Designing a minibinder for the ribonuclease P protein

The target is the protein component of ribonuclease P from Bacillota, part of the enzyme that trims the 5′ ends of precursor tRNAs. The site spans a helix near its N terminus, neighboring strands and loops, and part of another helix, mixing aromatic side chains with many basic ones.

Target sequence: METLKKNYEFSRVYRKGKYFSGQYLTINVLENIYGYSRIGISVSKKAYKSSVKRNLYRRRIKEIVRTGCFNLKQGYDLIFVVKKTEQIPPYREIEKEIIDLLEKAKLILKNEENNNQVD

Starting binder, 93 residues: MKKTKTVDFEVEIGGNKFDVTATLTIEDDKIVGVDLDIKQINSNPPIEVFVKEASDDSNPMITLIDKKDDNYAVVLIDYKKGEVDVIESDDDQ

Modelled complex:
Amino acid sequence: METLKKNYEFSRVYRKGKYFSGQYLTINVLENIYGYSRIGISVSKKAYKSSVKRNLYRRRIKEIVRTGCFNLKQGYDLIFVVKKTEQIPPYREIEKEIIDLLEKAKLILKNEENNNQVD
Amino acid sequence: MKKTKTVDFEVEIGGNKFDVTATLTIEDDKIVGVDLDIKQINSNPPIEVFVKEASDDSNPMITLIDKKDDNYAVVLIDYKKGEVDVIESDDDQ
């Protein structure tokens, strides 16, 4: 799984990408030229002062995107921004919201679109 | 009916602190306009501002970028709750 690394890669997505908001997360999505998707994860120190909590949240988001039971459309730069909440939501709640946001952004591919492919 | 609301907050971009006053134009309980007044301690900064609407009619996302070095802050304002969330360049991984 490829990740965004440099400030200009993040700032470009924030400037030019489409923005979608949920209860726990937002996403910013920008088409890229690489043919594969890259992800960034933002967990503000002002939102969660504990580095253990910030890293737990990052790890959960990475796992959901890497192993999710959905076909993620490739060729996009995505940034997940974590909102401040009283406590980190359960894994299943984060997963549900990520799927909902990806569907809103039209980044979930349906198997029906691939039914005509020859093995 | 249109109304205005002022929100004050601080952002840090590339180690420099800025005091920001956002004047929000609100119509039918939605933010329809944002105007920023940005101040740095020692100079007028070359800060570029981008205001981006959410695709689901949520509150807009505000991005402030230092054109000199691409450091940035991202701001989300929930005017109904009186909350301001700030994400700074060093929060991203």

Every structure and every effect of a replacement described here is computed rather than measured.

What do K52R and D85N, in the binder's fourth and seventh strands, do to affinity?

Prediction: They leave it about unchanged. Binder Lys52 hydrogen-bonds to the target's Asn28 and the backbone of Val13, Tyr14 and Gly17, whereas arginine simply rests against target Arg15. Binder Asn85 gains a hydrogen bond to the backbone of target Lys84, which aspartate only grazes. Gain and loss may cancel, and neither replacement is kept.

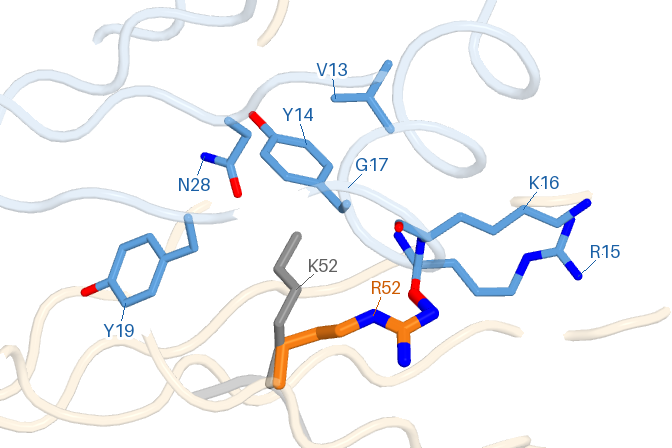
K52R near target Val13, Tyr14, Arg15, Gly17 and Asn28, with the old side chain gray, the new one orange and target residues blue. Only one of the repeated predictions is pictured each time, with dashes for its possible hydrogen bonds; the discussion ignores those that don't recur across predictions.

Do F50Y and L76I, in the fourth and sixth strands, compromise binding?

Prediction: No, binding stays intact. Binder position 50 still lies against target Arg15, and position 76 against target Tyr19, as suits such conservative replacements. A salt bridge from binder Asp56 to target Lys104 disappears at no evident cost. The starting design remains the best so far.

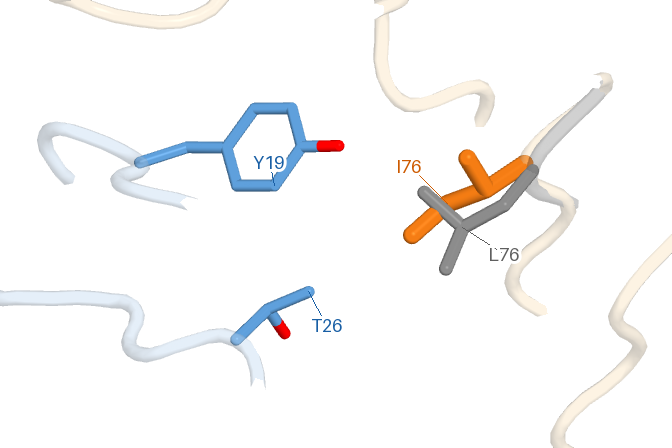
L76I with target Tyr19 and Thr26.

Is the K52N and V74F design worth synthesizing for tighter binding?

Prediction: No, it probably binds worse. No reliable pose emerges, so its contacts cannot be read. Asparagine may be too short for the hydrogen bonds of binder Lys52, or phenylalanine too bulky where binder Val74, in the sixth strand, meets target Tyr14. Both are dropped.

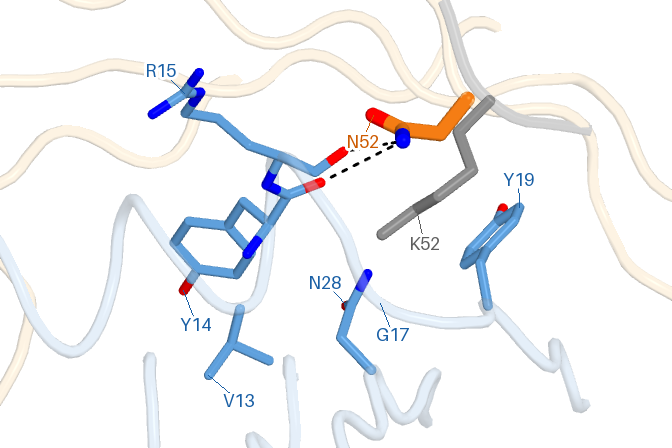
K52N with target Val13, Tyr14, Gly17 and Asn28.

How do F50W and V74D affect affinity?

Prediction: It barely moves. Binder Trp50 keeps an aromatic ring against target Arg15. Binder Asp74 touches target Tyr14, as valine does, and adds a hydrogen bond, which may offset the cost of placing a charge there. Neither is kept.

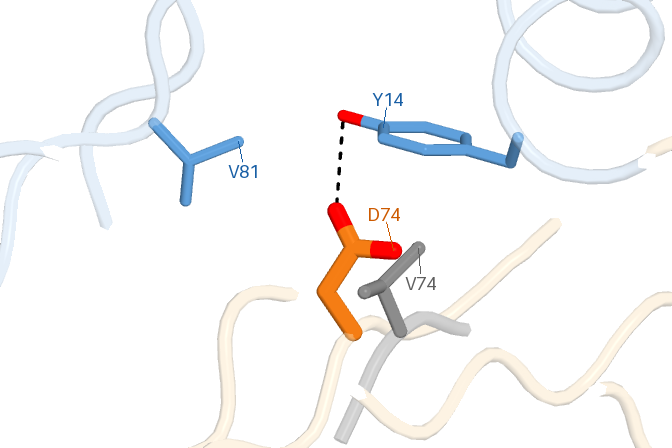
V74D with target Tyr14 and Val81.

Do T63R, in the fifth strand, and Q93L, at the C terminus, compromise binding?

Prediction: Yes, binding weakens. Binder Arg63 keeps threonine's contact with target Tyr14 and adds hydrogen bonds to that residue's backbone and to target Asn28. However, binder Lys52 loses its bonds to the target's Val13 and Tyr14 backbone, perhaps through crowding. Binder residue 93 also leaves target Ile41 and Arg58 for Lys6 and Asn7. Either replacement could be responsible, and both are dropped.

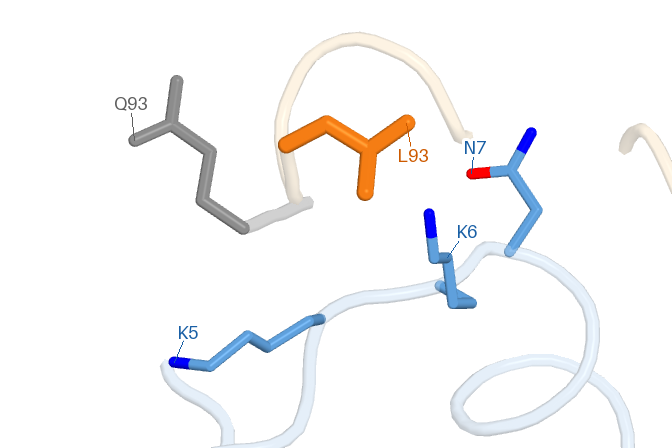
Q93L with target Lys5, Lys6 and Asn7, the old binder overlaid on the new pose.

Would V86D, in the seventh strand, and D91H, in the tail, be worth making for tighter binding?

Prediction: Probably not; binding looks unchanged. Binder Asp86 hydrogen-bonds to target Ser44, as the valine backbone does. Binder His91 gives up aspartate's contacts with target Ser44, Lys45 and Arg58 and settles against Phe10. The pose shifts, suggesting that the tail has more than one acceptable arrangement. Neither is kept.

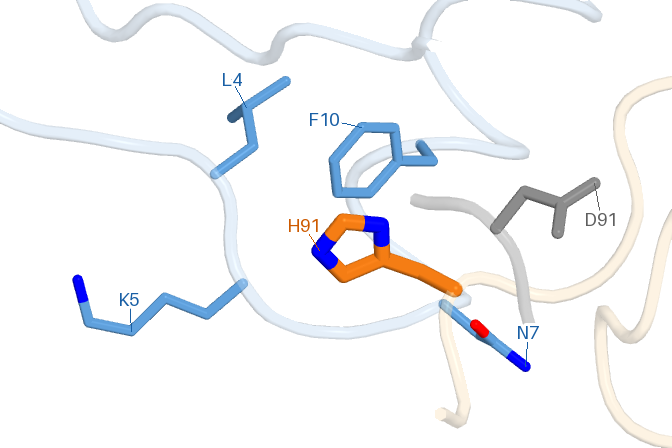
D91H with target Leu4, Lys5, Asn7 and Phe10, the old binder overlaid on the new pose.

What does M61Q, in the fifth strand, do to affinity?

Prediction: It raises it. Binder Met61 lies against target Tyr19 and Asn28. Glutamine preserves the Tyr19 contact and hydrogen-bonds to Asn28, replacing binder Lys52 as its partner. An amide of similar length plausibly suits this partly polar spot better. Elsewhere, binder Asp70 gains bonds to target Ser11 and Arg15. This becomes the best design so far.

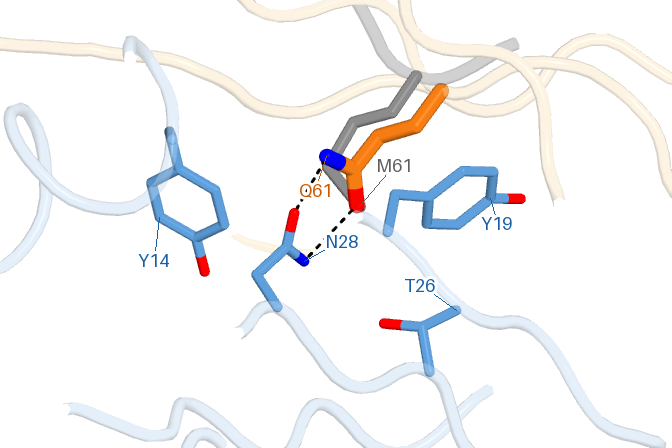
M61Q with target Tyr14, Tyr19, Thr26 and Asn28.

Does D85T compromise binding?

Prediction: No, binding holds about level. Neither aspartate nor threonine at binder position 85 touches the target consistently in this pose, which probably explains the indifference. The best design so far keeps Asp85.

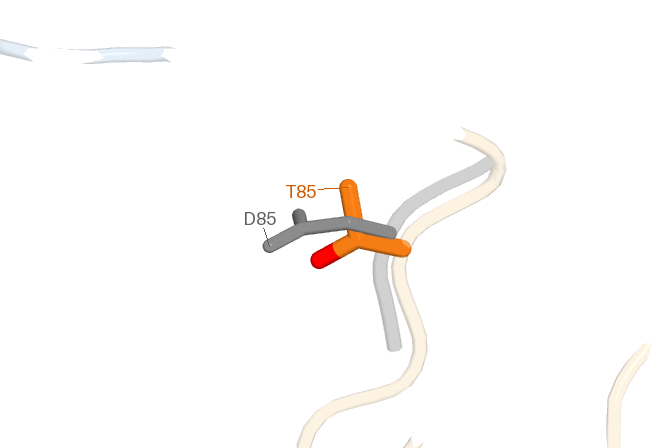
D85T, with no target residue near enough to draw.

Is a design with D70A, in the sixth strand, and Q93R worth synthesizing for tighter binding?

Prediction: Probably not; it should bind about the same. Binder Ala70 still touches target Tyr8 but lacks aspartate's hydrogen bond to Ser11 and salt bridge with Arg15. Binder Arg93 stays against target Phe10 and adds a hydrogen bond to Ser42. Either the Asp70 bonds matter little or the arginine compensates. Neither replacement is kept.

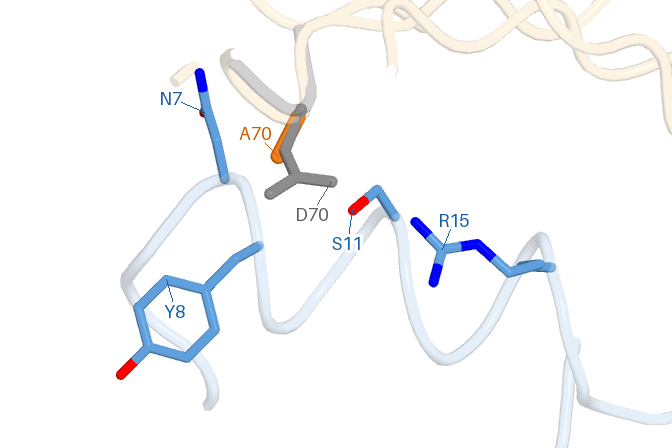
D70A with target Asn7, Tyr8, Ser11 and Arg15.

What happens to affinity with T63S and Y72F, the latter in the sixth strand?

Prediction: It rises. Binder Ser63 only brushes target Tyr14, where threonine sits firmly, while binder Phe72 keeps tyrosine's contacts with target Phe10 and Tyr14. Each replacement trims a side chain, which may let the surfaces settle together: binder Leu76 now meets target Tyr19 and Thr26, and binder Asp85 reaches the backbone of target Lys84. This design cannot apportion the credit, and both are carried forward.

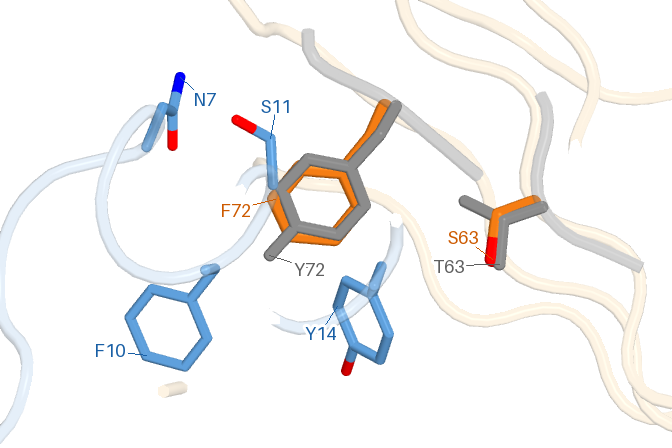
Y72F and T63S with target Asn7, Phe10, Ser11 and Tyr14.

Do P60V, in the fifth strand, and D85T together compromise binding?

Prediction: They don't; they strengthen it. Binder Val60, like proline, hardly touches target Tyr19, though valine generally suits a strand better. Binder Thr85 keeps the hydrogen bond to the backbone of target Lys84 and adds close contact with Lys83 and Lys84. Binder Asn59 gains hydrogen bonds to target Ser21 and Lys83. Since D85T alone is neutral in an earlier design, the gain may depend on Val60 or on the intervening replacements. Both join the best design so far.

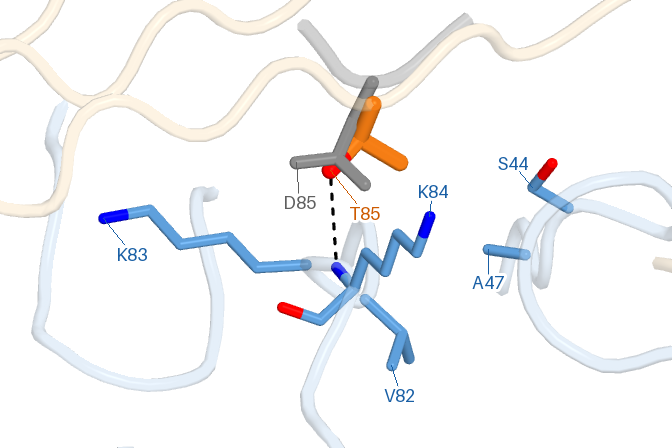
D85T with target Val82, Lys83 and Lys84.

Is the T85Q design worth making for tighter binding?

Prediction: No, it probably binds worse. Binder Gln85 hydrogen-bonds to the backbone of target Val82 and Lys84 and still touches Lys83, but loses threonine's snug fit against Lys84. Binder Asn59 also loses its bonds to target Ser21 and Lys83. The longer side chain may hold this edge of the interface apart. Thr85 stays.

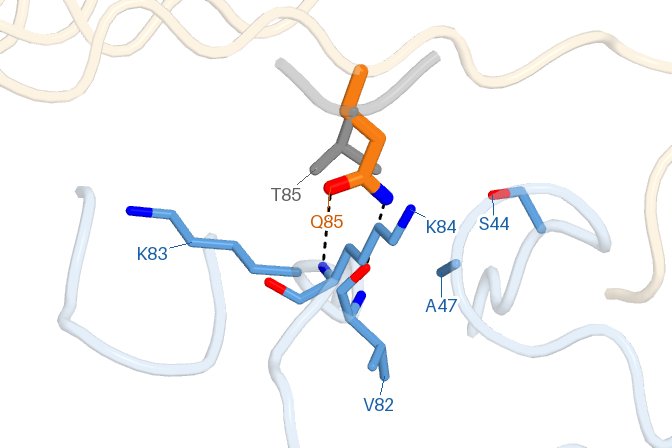
T85Q with target Val82, Lys83 and Lys84.

What does F72Y do to affinity?

Prediction: It lowers it. Either ring at binder position 72 touches target Asn7, Phe10, Ser11 and Tyr14, so the contacts do not explain the drop. The hydroxyl may be costly to bury without a partner. This reversal suggests that Y72F contributes to the earlier paired gain, and Phe72 stays.

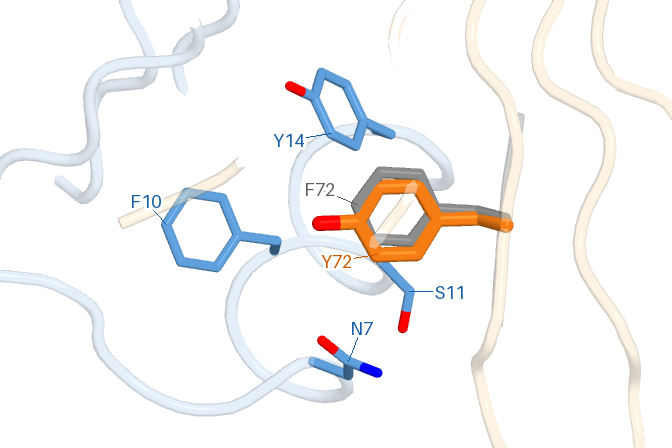
F72Y with target Asn7, Phe10, Ser11 and Tyr14.

Do I87V, in the seventh strand, and D92S, in the tail, compromise binding?

Prediction: No, binding is largely unaffected. Binder Val87 retains isoleucine's contacts with target Ser42, Ser44 and Val81, but not Val43. Binder Ser92 forfeits salt bridges with target Arg54 and Arg58 and moves to Phe10 and Ser42. Neighbors may compensate, as binder Asp90 pairs with target Lys45 and binder Asp91 takes over a backbone bond to target Val43. Neither is kept.

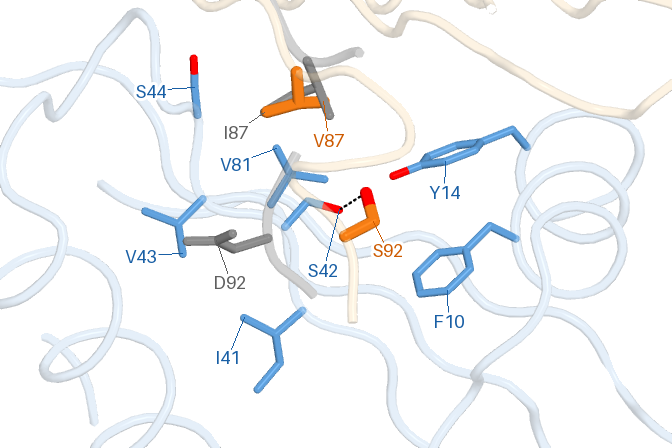
I87V and D92S with target Phe10, Ser42, Val43, Ser44 and Val81.

Would F50I be worth synthesizing for tighter binding?

Prediction: Probably not; binding looks much the same. Binder Ile50 rests against target Arg15 as phenylalanine does, so an aromatic ring seems unnecessary here. Phe50 stays.

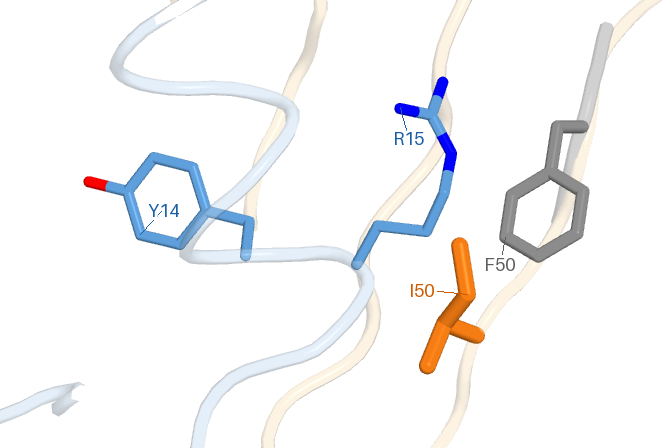
F50I with target Tyr14 and Arg15, the old binder overlaid on the new pose.

How do K52D and S55V, both in the fourth strand, affect affinity?

Prediction: They lower it. Binder Asp52 forms a salt bridge with target Arg15 but loses lysine's hydrogen bonds to the backbone of Arg15 and Gly17. Binder Val55 makes no lasting contact, where serine just skims target Tyr19. Aspartate cannot donate to backbone carbonyls, a plausible cause, though the valine may share responsibility. Both are dropped.

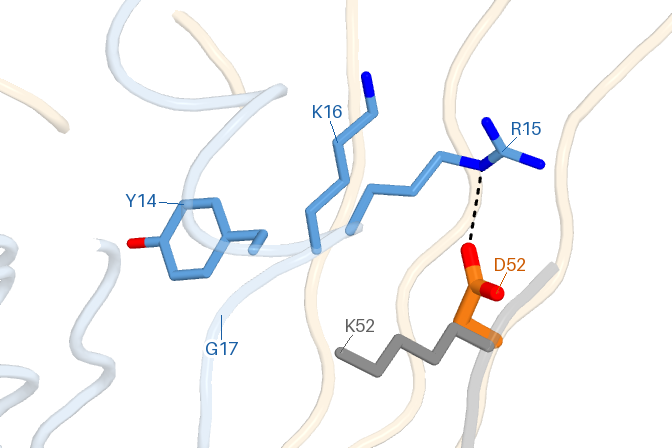
K52D with target Tyr14, Arg15, Lys16 and Gly17.

The best design overall carries P60V, M61Q, T63S, Y72F and D85T. It has a confidently modeled interface and is predicted to bind far better than the start.

Final binder: MKKTKTVDFEVEIGGNKFDVTATLTIEDDKIVGVDLDIKQINSNPPIEVFVKEASDDSNVQISLIDKKDDNFAVVLIDYKKGEVTVIESDDDQ

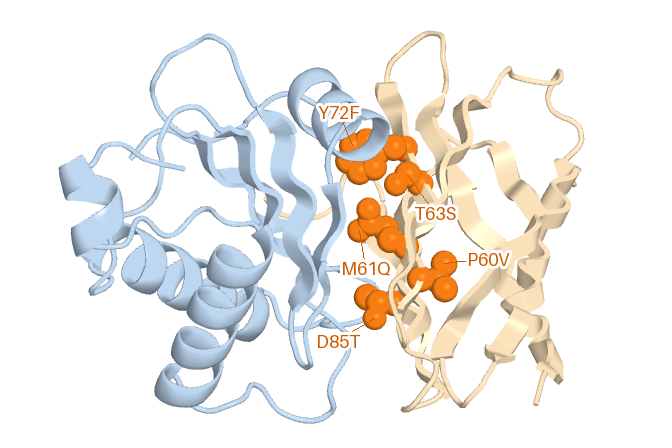
The whole final complex, with the target pale blue, the binder pale orange and side chains that differ from the start as orange spheres.

The predictions favor a binder that covers the target's Phe10 and Tyr14 with phenylalanine at 72, offers Tyr19 and Asn28 a glutamine at 61, and fits a compact threonine at 85 against Lys83 and Lys84. Binder Ser63 and Val60 accompany gains but are never tested alone. Binder position 52 appears to prefer a long, basic side chain, and position 50 accepts various large hydrophobic or aromatic residues against target Arg15. The binder's seventh strand and acidic tail follow target Ser42 to Lys46 and reach Arg54 and Arg58, but tolerate several replacements.

The predictions disfavor tyrosine at binder position 72 and glutamine at 85. Asparagine or aspartate at 52, valine at 55, arginine at 63, phenylalanine at 74 and leucine at 93 warrant caution, though each appears only within a pair. An added hydrogen bond or salt bridge does not reliably improve predicted binding when neighboring contacts are lost.